Mutating an antibody Fv against a PqqD family protein

The starting design is an antibody Fv modelled against a PqqD family protein from Bacillota. Every structure and binding outcome here comes from computation, and none has been measured.

Target sequence: MEIIKRYCIKPNFVLRRIAGEYAIVPVDVESELTNAVMQPNETAAFIWQTFQQPMTEAEVVEKVKQEFDAPEEVIQNAVHRFVVESLKLRILEEKIK

Starting design: VH: QVQLVQSGAEVKKPGSSVKVSCKASGGTLIHVAISWVRQAPGQGLEWMGWIIELFDATNYAQKFQGRVIITADESSNTAYMELNSLKSEDTAVYYCAKRVKRPRGSEDIPRRPYTPIWGQGTMVTVSS VL: DIVLTQTPLSLPVSLGDQASISCRSSQSVVDDDGDSSLHWYLQKPGQSPKLLIYKVPNRASGVPDRFSGSGSGTDFTLKISRVEAEDLGVYFCSQINSNLEWTFGAGTKLELK

Predicted complex (target, then binder):
């Protein structure tokens, strides 16, 4: 018996490009790299954007597979790592419904 | 339009190492697997491994595990294959290759066409 | 591990002949989309492999229609309806699995009698 969890990016974070780098910054501070809670690469930025709607890890994996040419296990690991790190950083939240 | 240009031929002694470069022009190489394949004179093709830099992922064929290191550098748009502890049987032409995916969102048949682009090859000769 | 077995290893022909080359896979090469992930290359001396057929039976861009690929599952055939001088060289079947690992047949040398 497994519970399928859904996640969504919290509304108080935005993704910015600062000096050519991606940065996830809280909305209530200046958009500077020193204020970033995470500096994702292109893949992590895409995963972040996909989690703008409530999504399961499996649903996000399917979106990443459509965008990037990589083995499914590589994509699964990348999505899972993003979820784990983003929960620790309190950027991502689990949705009950 | 996309080209893969490899470094020049090398002559090496047994026990040494070689590092072959593969530079992409007309497209970026970090978004797809960059694969390395070799061919000894008069022999067939042999897959060595790949890198997908965007995912920090590598995969090496068992035969080369422990001797091959595949890396990539986004700033120079270049992939590298290093082979250590060279032996005479490592004499071969070394190729890099990538797949070119069709643009997303188009209705295509077949759905996911496979269209590889190969580098020109780098001859590595290992002799005493 | 997938093994691709090509037959024959050498195929002597006269210009204008029909040629037929077989590739047998030790396992099914059907991919996630239900397509056969079996490809054919021609390699001429001193050149990189050139794609002829991808995901059998699809012909690559610019490849003459005298080349055709057929088969499914584990048994595949490349046919050349009328061999021309530019068709001489070594033909390889290949596949790429879901982990992007490449496998090649040993090759078939198409050469003049």
């Amino acid at each position: 018996m497994e519970i399928i969890k859904r996640y969504c990016i919290k509304p108080n974070f935005v993704l910015r490009r600062i000096a050519g780098e991606y940065a996830i910054v809280p909305v209530d501070v200046e958009s500077e790299l020193t204020n970033a809670v995470m500096q994702p690469n292109e893949t992590a930025a895409f995963i972040w954007q996909t989690f703008q709607q409530p999504m399961t890890e499996a649903e996000v994996v399917e979106k990443v597979k459509q965008e990037f040419d990589a083995p499914e296990e590589v994509i699964q690991n990348a999505v899972h790592r993003f979820v784990v790190e983003s929960l620790k950083l309190r950027i991502l939240e689990e949705k009950i419904k | 339009q996309v080209q893969l240009v490899q470094s020049g031929a090398e002559v090496k002694k047994p026990g040494s190492s070689v590092k072959v470069s593969c530079k992409a022009s007309g497209g970026t190489l970090i978004h797809v697997a960059i694969s390395w394949v070799r061919q000894a004179p008069g022999q067939g093709l042999e897959w060595m491994g790949w890198i997908i830099e965007l995912f920090d992922a590598t995969n090496y064929a068992q035969k080369f595990q422990g001797r091959v290191i595949i890396t990539a550098d986004e700033s120079s748009n270049t992939a590298y294959m290093e082979l250590n502890s060279l032996k005479s049987e490592d004499t071969a032409v070394y190729y890099c290759a990538k797949r070119v995916k069709r643009p997303r969102g188009s209705e295509d048949i077949p759905r996911r066409p496979y269209t590889p682009i190969w580098g020109q090859g780098t001859m590595v000769t290992v002799s005493s | 591990d997938i093994v691709l077995t090509q037959t024959p290893l050498s195929l002597p022909v006269s210009l204008g002949d029909q040629a037929s080359i077989s590739c047998r896979s030790s396992q099914s090469v059907v991919d996630d989309d239900g397509d056969s992930s079996l490809h054919w290359y021609l390699q001429k001396p001193g050149q990189s492999p050139k794609l002829l057929i991808y995901k059998v039976p699809n012909r690559a861009s610019g490849v003459p229609d005298r080349f055709s690929g057929s088969g499914s599952g584990t048994d595949f055939t490349l046919k050349i309806s009328r061999v021309e001088a530019e068709d001489l060289g070594v033909y390889f079947c290949s596949q790429i699995n879901s982990n992007l690992e490449w496998t090649f047949g040993a090759g078939t040398k198409l050469e003049l009698k």

Numbering runs sequentially along each chain. Antibody residues are labelled VH or VL, and unlabelled residues belong to the target.

The Fv sits mainly on its VH loops. In CDR-H2, VH Phe55 nestles among Thr43, Val64, Phe68, Ala70, Val74, Ile75 and Ala78, a largely hydrophobic patch. VH Leu54 lies against Glu42 and Phe68, with backbone hydrogen bonds to Asn41 and Thr43. VH Ile52 meets Ala70, VH Ala57 meets Val74, and VH Trp50 and VL Leu100 rest on Pro71. In CDR-H1, VH His31 hydrogen-bonds to Glu42. CDR-H3 faces acidic residues: VH Arg99 forms a salt bridge with Asp69, VH Lys101 lies against that aspartate, and VH Arg104 pairs with Glu67. This design is the first lead.

Mutant 1. Relative to the current lead, a mutant with asparagine in place of VH Leu54 and leucine in place of VH Phe55 is predicted to bind worse. The asparagine engages only Asn41. The leucine keeps Thr43 and Val74 but loses the rest of the patch. A backbone hydrogen bond to Arg81 and new CDR-H1 contacts with Phe68 and Asp69 apparently fail to compensate. Lost hydrophobic packing is a plausible cause, though this pair cannot separate the two mutations.

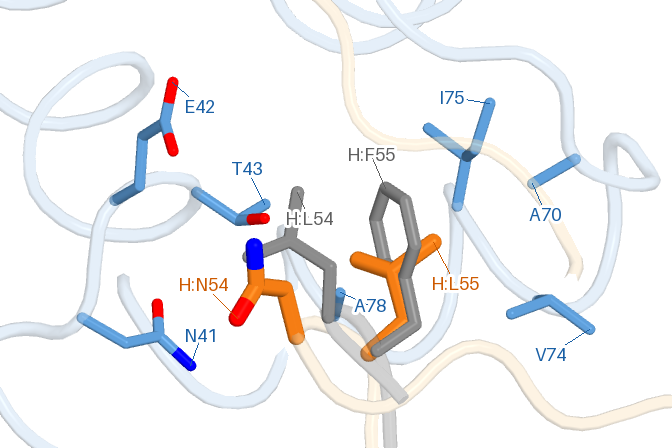
Asparagine at VH 54 and leucine at VH 55 near Asn41, Thr43 and Val74, with old side chains gray, new ones orange and target residues blue. Throughout, dashed lines are the polar contacts of just the one model drawn; the description keeps to bonds found in a majority of the models.

Mutant 2. The model's output for asparagine in place of VH Ile52 is severely impaired binding. The isoleucine rests against Ala70, whereas the mutant cannot be placed reliably on the target. A polar amide may suit this nonpolar spot poorly, but there are no trustworthy new contacts to confirm that.

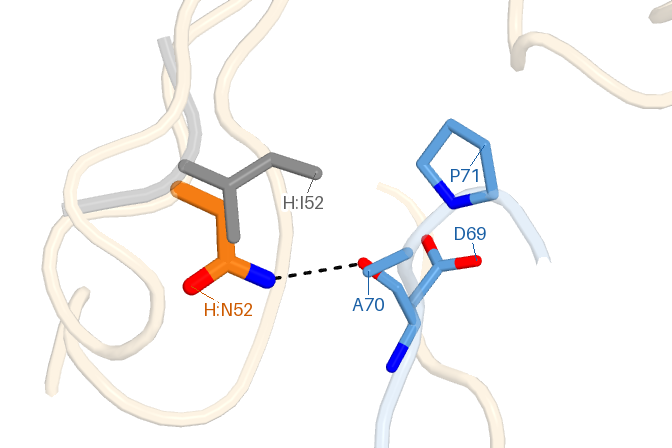
Asparagine in place of VH Ile52, with Asp69, Ala70 and Pro71.

Mutant 3. With tryptophan in place of VH Arg104, predicted affinity is greatly diminished versus the current lead. The arginine lies along Glu67 and forms a salt bridge with it. No dependable binding geometry emerges for the mutant, perhaps because a bulky, neutral ring cannot replace that charge pairing.

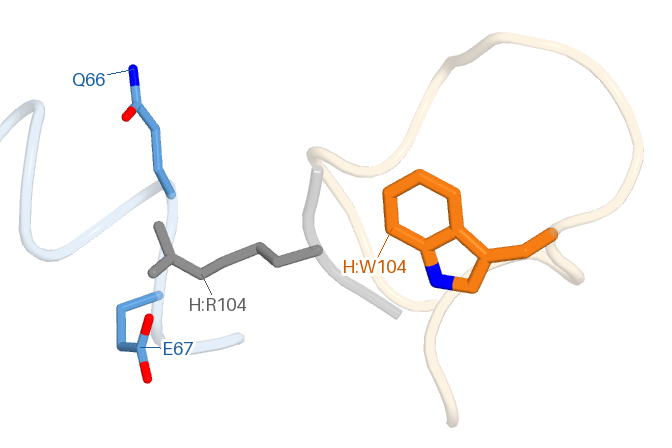
Tryptophan in place of VH Arg104, overlaid on the earlier design's pose beside Gln66 and Glu67.

Mutant 4. The mutant with tyrosine in place of VH His31 shows reduced binding in the prediction. Tyrosine hydrogen-bonds to Glu42, as histidine does, and also packs against it. The contacts therefore do not explain the drop.

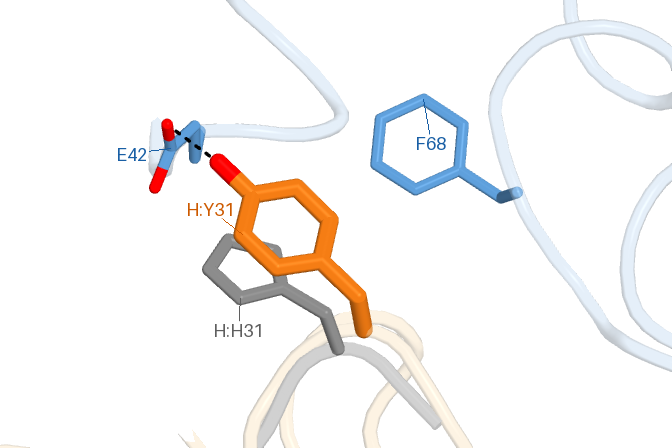
Tyrosine in place of VH His31, with Glu42 and Phe68.

Mutant 5. Put simply, phenylalanine in place of VH Leu54 is expected to make the Fv stick less tightly. The ring keeps contact with Glu42 and Phe68 and adds packing against Thr43, but the backbone hydrogen bond to Asn41 disappears. The extra bulk may shift the loop off that residue.

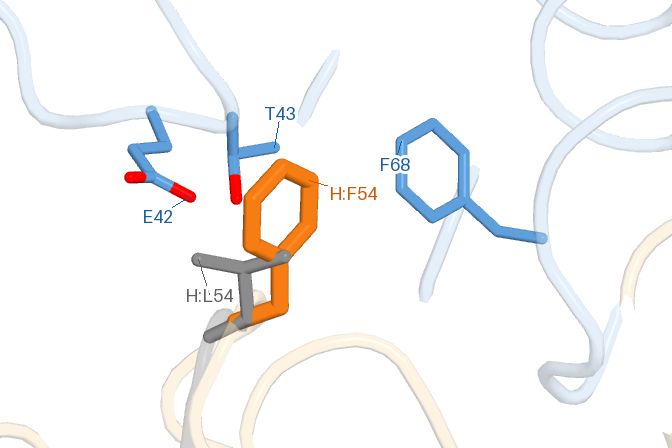
Phenylalanine in place of VH Leu54, with Glu42, Thr43 and Phe68.

Mutant 6. Relative to the current lead, a mutant with asparagine in place of VH His31 and valine in place of VH Lys101 is predicted to bind better. The asparagine gives up the hydrogen bond to Glu42, and the valine only grazes Phe68, Asp69 and Ala70, where lysine lay against Asp69. Elsewhere, VH Trp50 reaches Val74, VH Phe55 gains a backbone hydrogen bond to Arg81, and VH Ile52 leaves Ala70. The benefit may come from this reseating, and neither mutation can be credited alone. Both are carried forward.

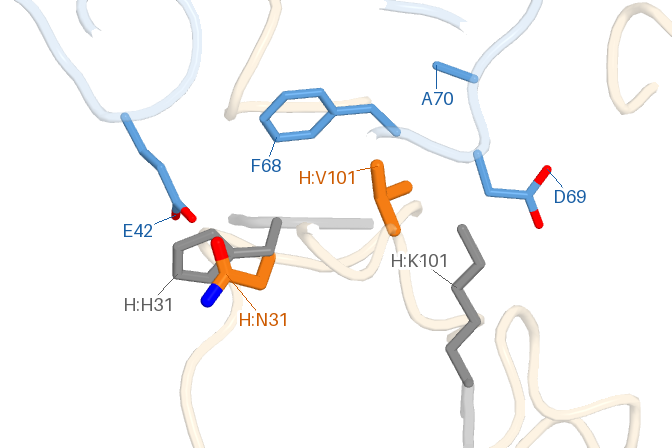
Asparagine at VH 31 and valine at VH 101 near Glu42, Phe68 and Asp69, with the old binder overlaid on the new pose.

Mutant 7. For lysine in place of VH Arg104 together with valine in place of VL Asn99, the model gives severely impaired binding. Arginine packs against Glu67, while lysine merely brushes it and Gln66. VL 99 stays at the fringe, near Pro71. Positive charge alone may be insufficient at VH 104, although the VL mutation could also be responsible.

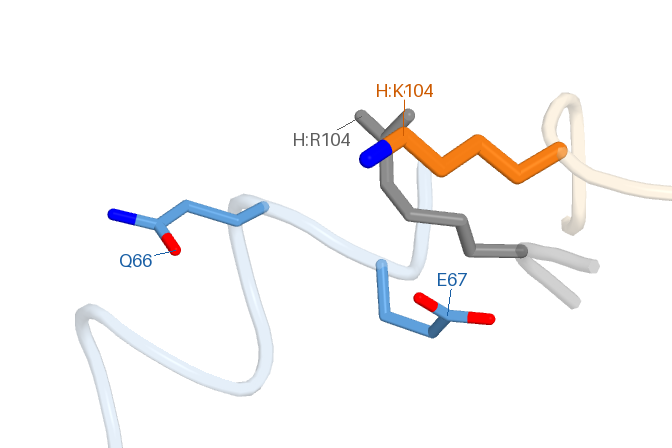
Lysine in place of VH Arg104, with Gln66 and Glu67.

Mutant 8. With serine in place of VH Leu54, predicted affinity improves over the current lead. The backbone hydrogen bond to Asn41 survives, while the one to Thr43 and the packing against Phe68 go. VH Asn31 now hydrogen-bonds to Glu42, and VH Trp50 leaves Val74. A small polar side chain seems to suit this polar edge, consistent with the setback from phenylalanine. The serine joins the lead.

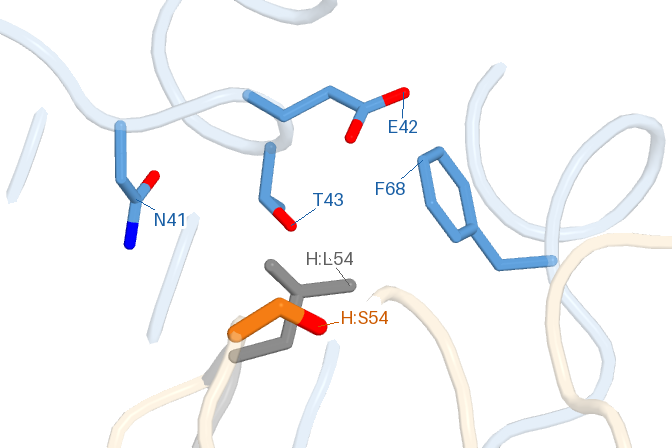
Serine in place of VH Leu54, with Asn41, Glu42, Thr43 and Phe68.

Mutant 9. The mutant with phenylalanine in place of VH Pro113 shows essentially unchanged binding in the model. Neither residue makes lasting contact with the target, so the ring probably has nothing to grip. The lead keeps its proline.

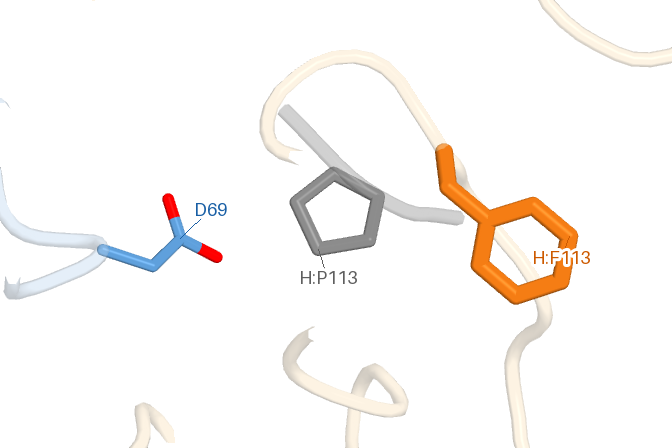
Phenylalanine in place of VH Pro113, with Asp69.

Mutant 10. Tyrosine in place of VH Phe55, combined with lysine in place of VH Arg111, is expected to make the Fv stick far less tightly. The mutant has no reliably modelled position on the target. In the lead, VH Phe55 fills the hydrophobic patch and VH Arg111 has no regular partner. Burying a hydroxyl is thus the likelier problem, but the pair does not prove it.

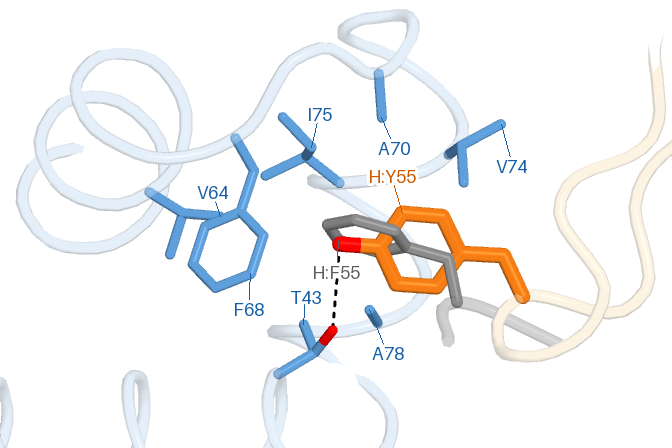
Tyrosine in place of VH Phe55, with Thr43, Val64, Phe68, Val74 and Ile75.

Mutant 11. Relative to the current lead, the Fv with lysine in place of VH Pro103 is predicted to bind better. Proline only skims Glu67. Lysine lies along Glu67, Phe68 and Asp69, hydrogen-bonds to the backbone of Lys65, and makes a backbone-to-backbone hydrogen bond with Glu67. Unlike proline, it offers a backbone NH and a long, flexible side chain, which plausibly help CDR-H3 fit this acidic stretch. The mutation is carried forward.

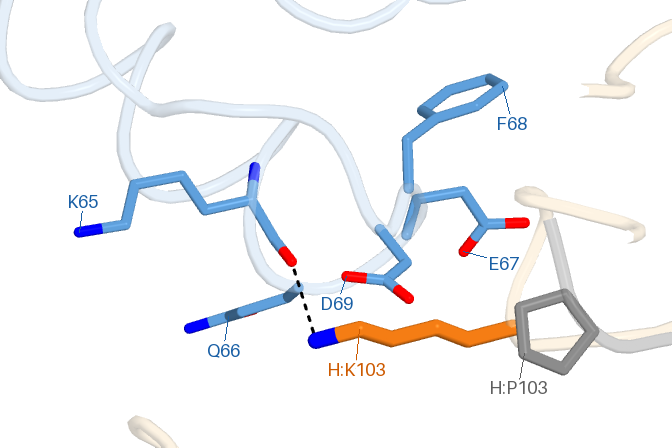
Lysine in place of VH Pro103, with Lys65, Glu67, Phe68 and Asp69.

Mutant 12. The model's output for leucine in place of VH Phe55 is severely impaired binding. Leucine retains Thr43, Val74 and the backbone hydrogen bond to Arg81, but loses Val64, Phe68, Ala70, Ile75 and Ala78. Now tested alone, this mutation suggests that the patch needs the ring's size and shape as well as its hydrophobicity.

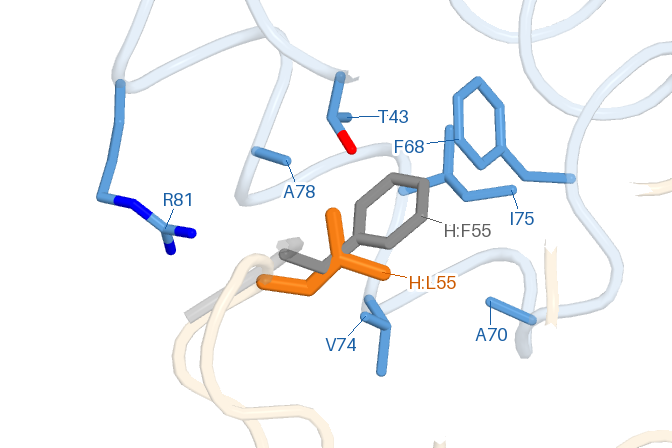
Leucine in place of VH Phe55, with Thr43, Phe68, Val74, Ile75 and Arg81.

Mutant 13. With arginine in place of VH Ile109, predicted affinity stays about level with the current lead. Neither side chain holds on to the target, which probably explains why so large a chemical change matters so little. It is not adopted.

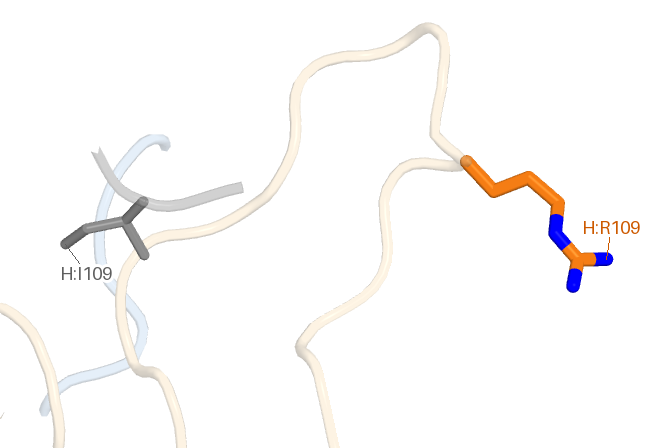
Arginine in place of VH Ile109, with the old binder overlaid on the new pose.

Mutant 14. The mutant with tyrosine in place of VL Asp33 shows roughly unchanged computed binding. Aspartate has no consistent target contact, and tyrosine just reaches Lys65, apparently too lightly to matter. The lead stays as it is.

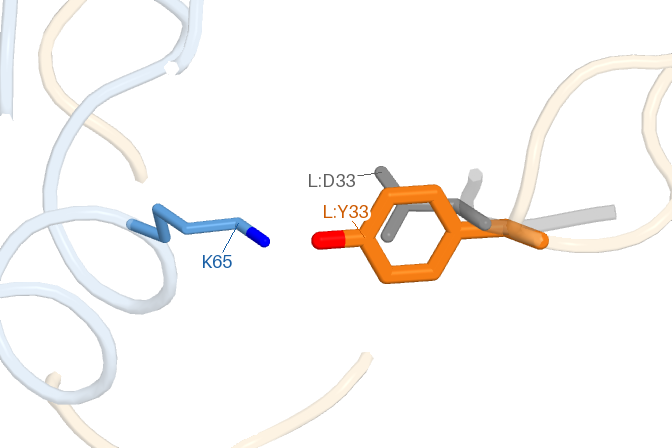
Tyrosine in place of VL Asp33, with Lys65.

Mutant 15. Put simply, arginine in place of VH Pro110 is expected to leave the Fv sticking much as before. Neither residue settles against the target, and added positive charge seems to bring little without a partner. The proline remains.

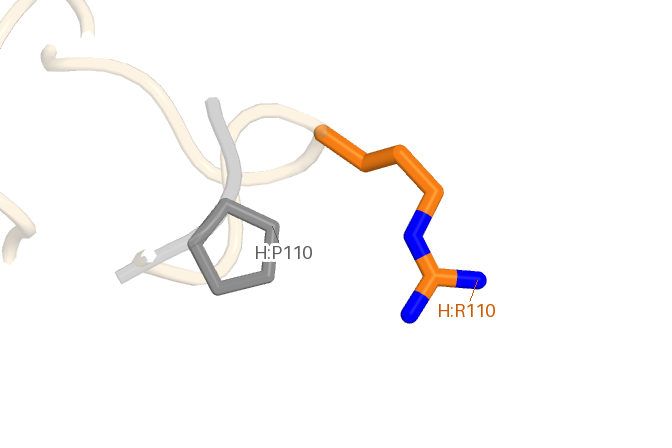
Arginine in place of VH Pro110, with the old binder overlaid on the new pose.

Mutant 16. Relative to the current lead, a mutant with arginine in place of VH Asn31 and glycine in place of VL Asn99 is predicted to bind worse. Arginine trades the hydrogen bond to Glu42 for packing and a salt bridge, while VL 99 still only grazes Pro71. These contacts do not account for the loss. Bulk at VH 31 would echo the tyrosine result, but glycine might instead loosen CDR-L3. Neither is kept.

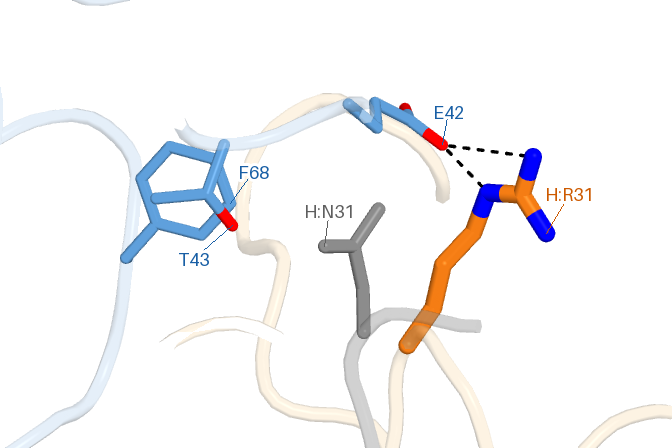
Arginine in place of VH Asn31, with Glu42, Thr43 and Phe68.

The best design overall is mutant 11, which carries VH Asn31, VH Ser54, VH Val101 and VH Lys103 with VL unchanged. It is predicted to bind far better than the start, and its interface is modelled with confidence.

Final design: VH: QVQLVQSGAEVKKPGSSVKVSCKASGGTLINVAISWVRQAPGQGLEWMGWIIESFDATNYAQKFQGRVIITADESSNTAYMELNSLKSEDTAVYYCAKRVVRKRGSEDIPRRPYTPIWGQGTMVTVSS VL: DIVLTQTPLSLPVSLGDQASISCRSSQSVVDDDGDSSLHWYLQKPGQSPKLLIYKVPNRASGVPDRFSGSGSGTDFTLKISRVEAEDLGVYFCSQINSNLEWTFGAGTKLELK

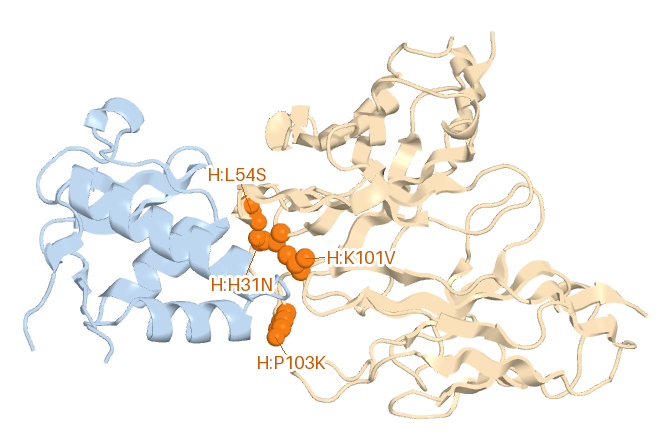
The whole final complex, with the target pale blue, the Fv pale orange and side chains that differ from the start as orange spheres.

The predictions favor phenylalanine at VH 55 as the anchor in the target's hydrophobic patch, supported by nonpolar contacts from VH Trp50 and VL Leu100 on Pro71 and VH Ala57 on Val74. At the polar edge they favor compact hydrogen-bonding residues: in the final model, VH Ser54 bonds to Asn41 and Thr43, and VH Asn31 to Glu42, which VH Ile30 also touches.

Along the acidic stretch, they favor a basic CDR-H3 that also pairs with the target's backbone. VH Arg99 forms a salt bridge with Asp69, VH Arg102 bridges Glu42 and Glu67, and VH Val101 and VH Lys103 bond backbone to backbone with Asp69 and Glu67, respectively.

The predictions argue against leucine and probably tyrosine at VH 55, bulkier rings at VH 31 and VH 54, and proline at VH 103. VH Ile52 and VH Arg104 are best retained: although neither is a main contact in the final model, mutants replacing them fare far worse in earlier leads. Single mutations at positions that do not engage the target bring no predicted gain.